# Helical packing and charge in a minibinder interface

A helical surface that mixes hydrophobic and charged side chains poses a double problem: a binder must cover nonpolar groups without leaving nearby charges stripped of water and unpaired. The target presenting such a surface here was NAD(P)H-dependent oxidoreductase subunit E from Eubacteriales. All structures and outcomes described were computed predictions, and none was measured.

Target sequence, possibly a single domain: MKRLQVQVCACNKCIMMGAMEIMENIESLKKLKVQLRLQTQIDLIMDKKICGDLSDDAAPVVIINDEVIEQATPEIVMEKIVKLTQRK

Starting minibinder, 72 residues: QNSSSVAAIRDFIKIFKRMVKRAKKTGNPRSKRAVARLIRLLISIIAEAPTTPEEEEALEELEELLRFLEAA

The predicted pose of the binder on its target:
Amino acid sequence: MKRLQVQVCACNKCIMMGAMEIMENIESLKKLKVQLRLQTQIDLIMDKKICGDLSDDAAPVVIINDEVIEQATPEIVMEKIVKLTQRK
Amino acid sequence: QNSSSVAAIRDFIKIFKRMVKRAKKTGNPRSKRAVARLIRLLISIIAEAPTTPEEEEALEELEELLRFLEAA
């Protein structure tokens, strides 16, 4: 079974820049995975240190497996998750 | 008739409507391209199997949403 790790930064600046909306969209996607033929387990991780030493301009930060997404939006994150989890 | 599948599609349409509104308001080209790809993906998934009238209505709504996203 494939697993996808999605890490969303929960520090104050990332939250203010929309990290919670990103989280909500990922939770909605997990409810709908059968209908989209998503057979990969999504492991969602929240941590205040995800952005690490990245500048304030990088917020919000999301890491999908090893790919760092700066200035993430719900649209960008959702599309990448679906693309990576779609059954082939 | 699969009411659980139709309910899921309608939830995605609600999500996509918010995404399109946000992407148009901000003018973020990365977000516009991302949500357009998501809409097209859902359209293709629905169209892979025989559709019900409810799914055909969803397809029309998704296509209208995509036209709205791409309008100037």

In the starting model, binder helix 1 lay against target Leu29, Leu32 and Leu36, while helix 2 ran along the stretch from target Thr73 to Gln86. Each round mutated the running best and was compared with it, and only improvements were carried forward.

## The margins of helices 1 and 2

In round 1, the S4H variant was predicted to perform about on par with the running best and was not kept. Binder Ser4, early in helix 1, had only grazed target Gln35, and histidine found no lasting partner, suggesting that the position contributed little.

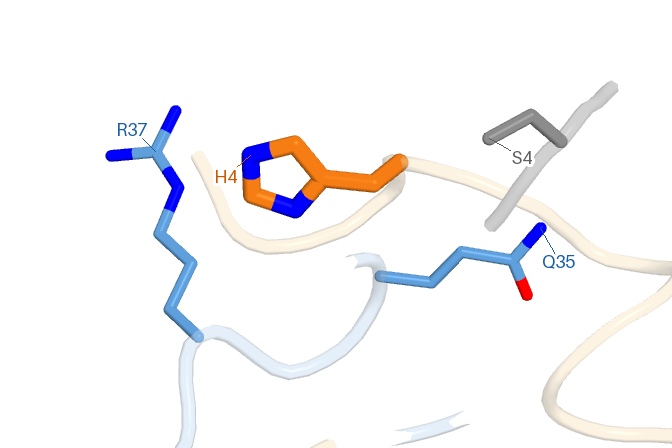
S4H near target Gln35 and Arg37, with the old binder laid onto the new pose, the old side chain gray, the new one orange and target residues blue. Throughout, dashed lines are the polar contacts of just the one model drawn; the discussion ignores those that don't recur across predictions.

The effect of A8D+L41M in round 2 was to improve predicted binding, and both mutations were retained. In helix 1, Ala8 had rested on target Gln35, whereas Asp8 only brushed Leu32, and binder Ile9 took up the Gln35 contact. In helix 2, Leu41 had met target Gln86, whereas the more flexible Met41 lay against Glu79, Val82 and Lys83. This broader packing may have helped, but neither mutation was tested alone.

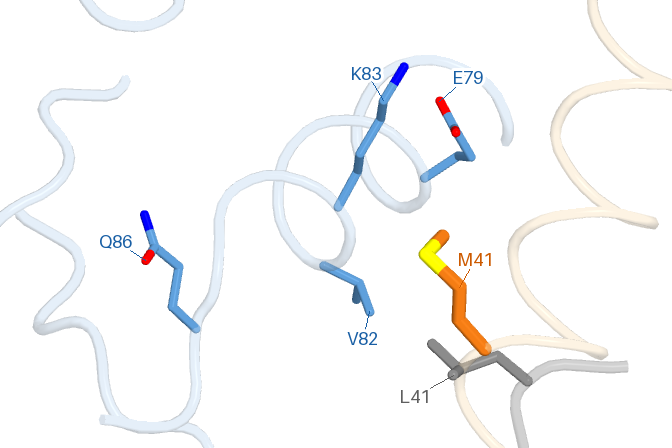
L41M with target Glu79, Val82, Lys83 and Gln86.

In round 3, the prediction was that A49Q likely disfavored complex formation. Ala49, in a binder loop, had lightly touched target Arg37, while glutamine held no stable contact. The binder's own Arg37 also came close to target Lys83, a possible source of repulsion.

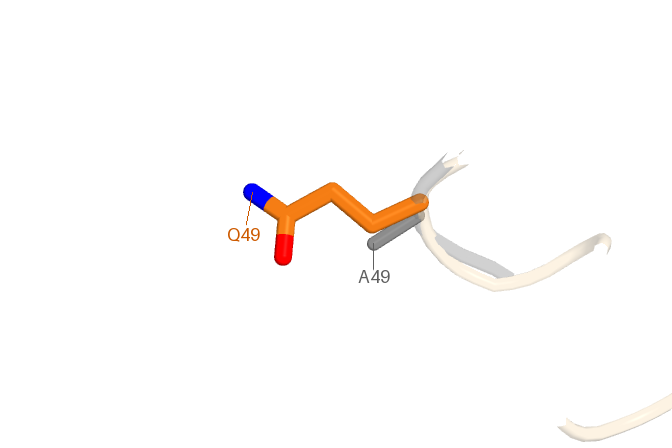
A49Q, with the old binder superimposed on the new pose.

The S31Y variant of round 4 performed worse than the running best in the model. Ser31, in binder helix 2, had hydrogen-bonded to target Thr73 and Glu75. No reliable pose emerged with tyrosine, so a poor fit of the rigid ring remained conjecture.

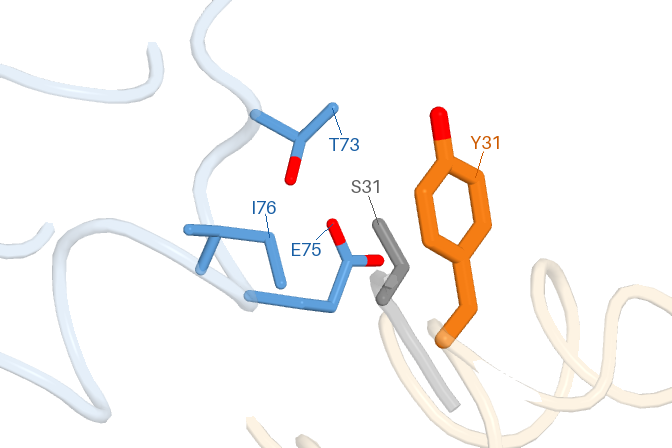
S31Y with target Thr73, Glu75 and Ile76.

## Around target Leu32 and Leu36

With I9L in round 5, predicted binding rose, and this variant became the running best. Binder Ile9 had leaned on target Gln35, but leucine met Leu32, plausibly a better hydrophobic match. Binder Asp8 and Phe12 gained contacts with target Lys31 and Ser28, respectively, and binder Ile45 gained a backbone hydrogen bond to target Arg37. The improvement came although binder Ser31 lost its hydrogen bonds.

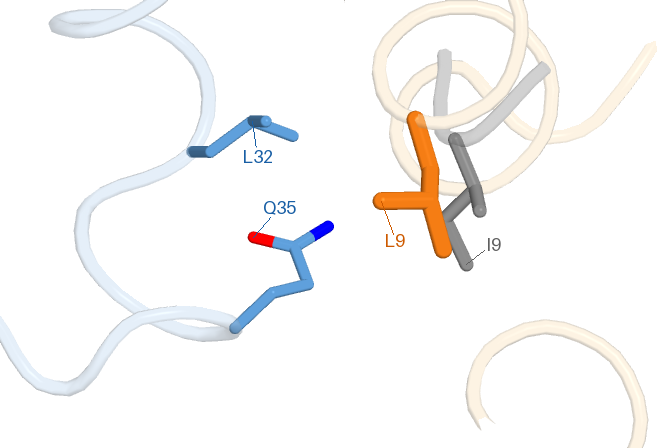
I9L with target Leu32 and Gln35.

In round 6, I45Q was predicted to perform far worse than the running best. Ile45, in binder helix 2, had packed against target Leu36 and Gln86 besides bonding to Arg37; glutamine merely skimmed Arg37 and Gln86. A polar amide was presumably a poor substitute beside Leu36, and the return of the binder's Ser31 hydrogen bonds did not compensate.

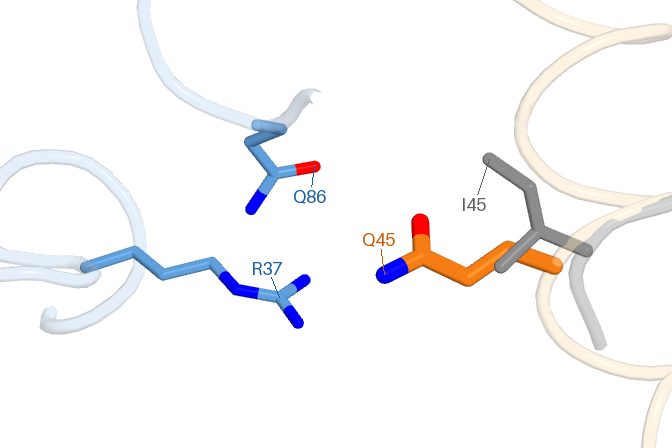
I45Q near target Arg37 and Gln86, with the old binder laid onto the new pose.

What F12L did in round 7 was reduce modelled binding. From binder helix 1, Phe12 had spanned target Ser28, Leu29, Leu32, Leu36 and Met78, whereas leucine reached only Leu32. Hydrophobicity apparently did not suffice without the breadth of the ring.

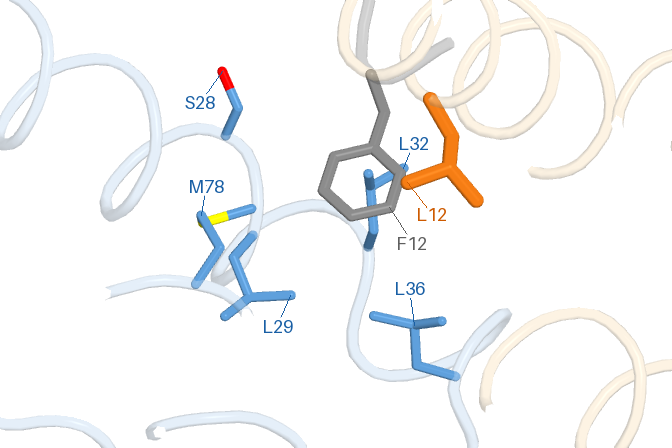
F12L with target Ser28, Leu29, Leu32, Leu36 and Met78.

In round 8, F12N was expected to disfavor complex formation strongly. Asparagine hydrogen-bonded to the backbone of target Lys31 and touched Leu32 and Gln35, but the ring's other contacts vanished and the pose shifted. Taken with F12L, this suggested that losing size was costly and losing nonpolar character as well was costlier.

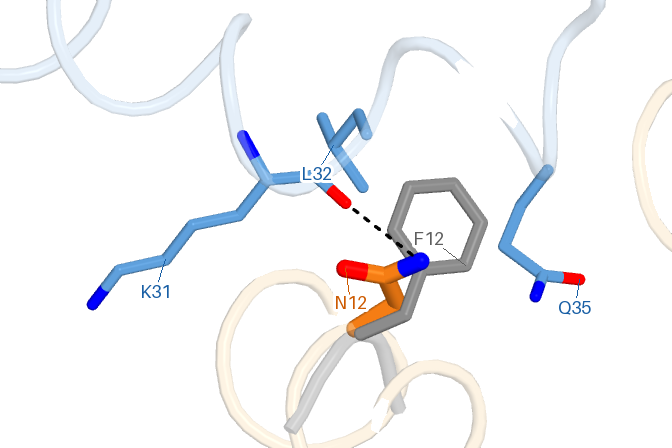
F12N near target Lys31, Leu32 and Gln35, with the old binder superimposed on the new pose.

The D8V variant of round 9 fared far worse than the running best in the prediction. Binder Asp8 had lain against target Lys31, while valine turned to Leu32 and Gln35, and binder Ile46 lost target Leu36. A carboxylate may have suited the neighboring lysine better, although no salt bridge was modelled.

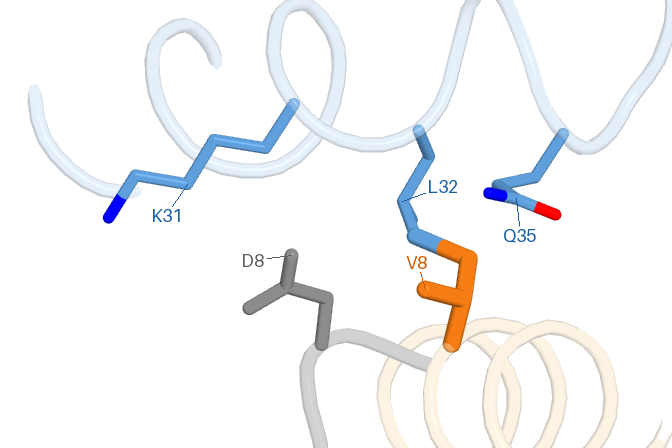
D8V with target Lys31, Leu32 and Gln35.

## Helix 2 and its neighbors

Given I43V in round 10, computed binding rose, and the mutation was kept. Neither side chain at this helix 2 position steadily touched the target. Binder Ser31 regained packing and a hydrogen bond with target Glu75, while binder Arg37 lost its packing against Glu79. The contacts did not clearly explain the gain.

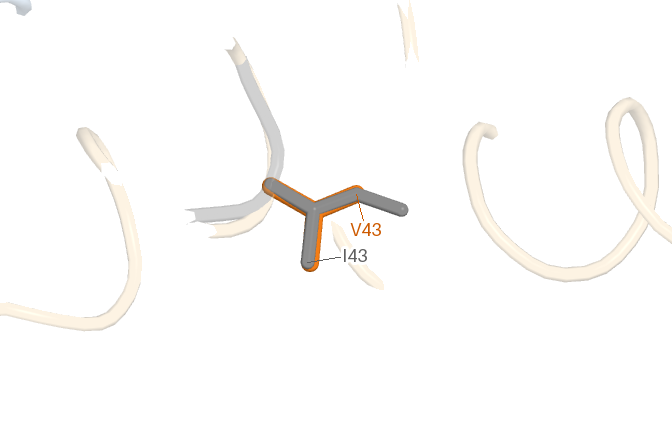
I43V in the binder.

In round 11, I45V was predicted to perform far worse than the running best. Although only one carbon smaller, valine lost the packing against target Leu36 and the backbone hydrogen bond to Arg37, and scarcely reached Gln86. Side-chain reach therefore seemed important, and a new salt bridge between binder Asp11 and target Lys31 did not offset the loss.

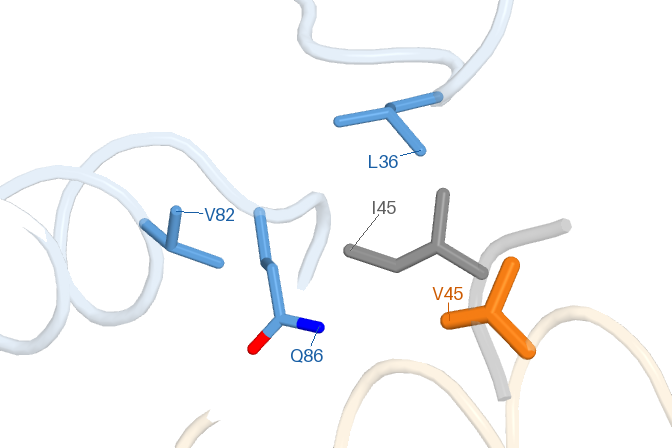
I45V with target Leu36, Val82 and Gln86.

The effect of L9K+I45V in round 12 was to reduce predicted binding sharply. Binder Lys9 gave up leucine's contact with target Leu32 and only grazed Gln35, while Val45 rested on target Arg37 instead of Leu36 and Gln86. Since I45V alone had already been very damaging, the lysine's share could not be judged.

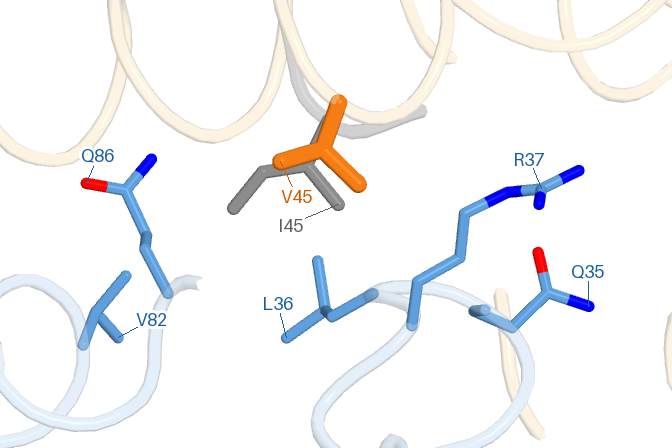
I45V in the double mutant, with target Gln35, Leu36, Arg37, Val82 and Gln86.

According to the model, L42N in round 13 likely disfavored complex formation by a wide margin. Leu42, in binder helix 2, had covered target Val82; asparagine instead hydrogen-bonded to Gln86, and helix 1 contacts rearranged. As at position 12, a hydrogen bond appeared to be poor compensation for nonpolar packing.

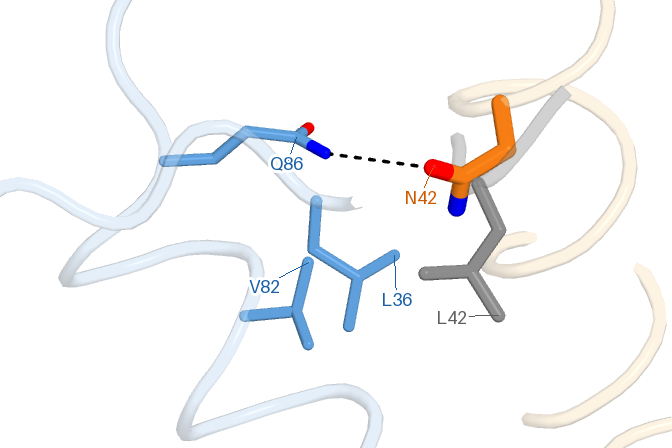
L42N with target Leu36, Val82 and Gln86.

In round 14, the L38M variant was computed to perform far worse than the running best. Leu38, midway along binder helix 2, had sat against target Met78, Glu79 and Val82. The methionine variant could not be placed with confidence, so a need for leucine's branched shape was only a tentative inference.

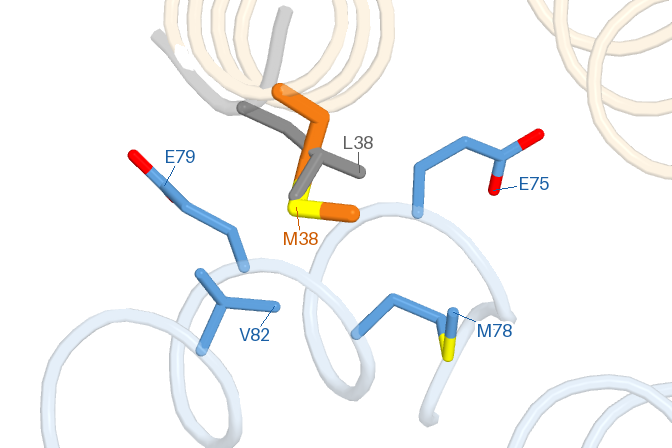
L38M with target Glu75, Met78, Glu79 and Val82.

## Helix 3 and the region of target Glu75

With E55D+L65I in round 15, expected binding dropped steeply. Both positions lay in binder helix 3. Glu55 had brushed target Gln35 and Arg37, the shorter aspartate held no contact, and position 65 had no steady target partner in either form. Both new residues generally favor helices less, which may have mattered, but the contacts left the drop unexplained and neither mutation was isolated.

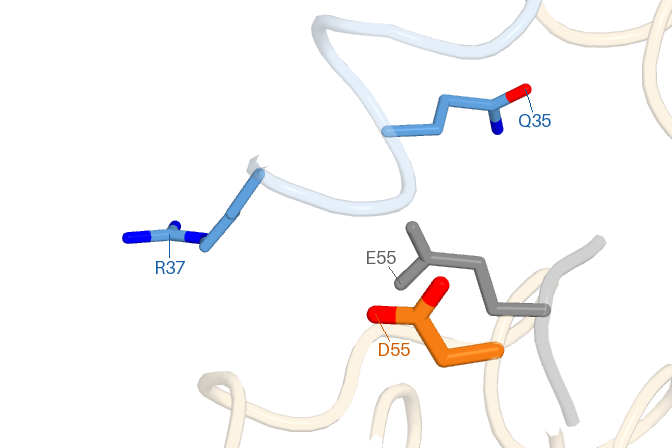
E55D with target Gln35 and Arg37.

In round 16, S31R was predicted to perform better than the running best and was retained. Binder Ser31 had touched and hydrogen-bonded to target Glu75; arginine lay along Thr73 and Glu75 and formed a salt bridge with the latter. Unlike tyrosine, it offered flexibility and positive charge, which probably suited this acidic spot.

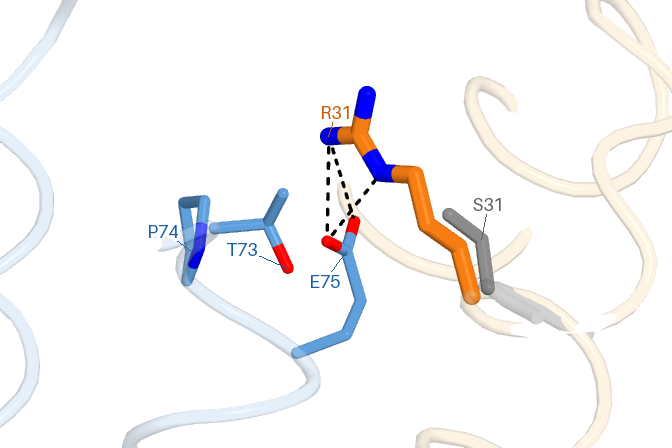
S31R with target Thr73, Pro74 and Glu75.

## The whole interface

The best design overall carried A8D+I9L+S31R+L41M+I43V. It was predicted to be far better than the starting design, and its interface was modelled with confidence.

Final sequence: QNSSSVADLRDFIKIFKRMVKRAKKTGNPRRKRAVARLIRMLVSIIAEAPTTPEEEEALEELEELLRFLEAA

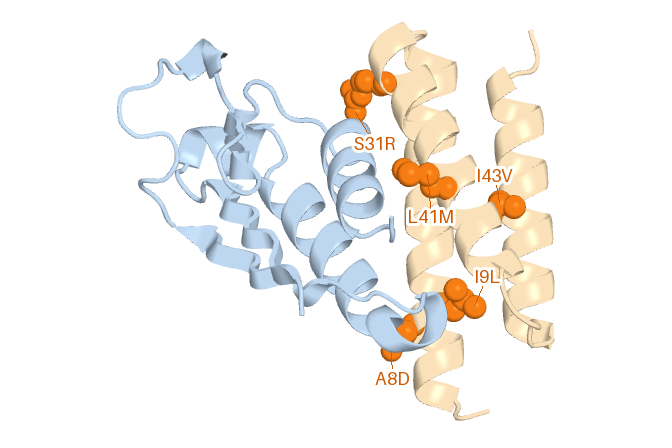
The final complex, with the target pale blue, the binder pale orange and side chains that differ from the start as orange spheres.

The predictions favored a closely fitted nonpolar face on the binder: a broad ring at position 12 over target Leu29, Leu32 and Leu36, leucine at 9 against Leu32, leucines at 38 and 42 around Val82, and isoleucine at 45 reaching Leu36. At the border they favored arginine at 31, beside the untested binder Arg22 and Arg37, which also paired with target glutamates. Aspartate was preferred to valine at 8, near target Lys31. Binder Met41 was supported only jointly with Asp8, and Val43 seemed to act indirectly.

The predictions argued against smaller or polar replacements at binder positions 12 and 45, asparagine at 42, methionine at 38, tyrosine at 31, glutamine at 49 and the paired helix 3 mutations. Above all, they favored adding complementary charge at the edge while keeping the nonpolar packing intact.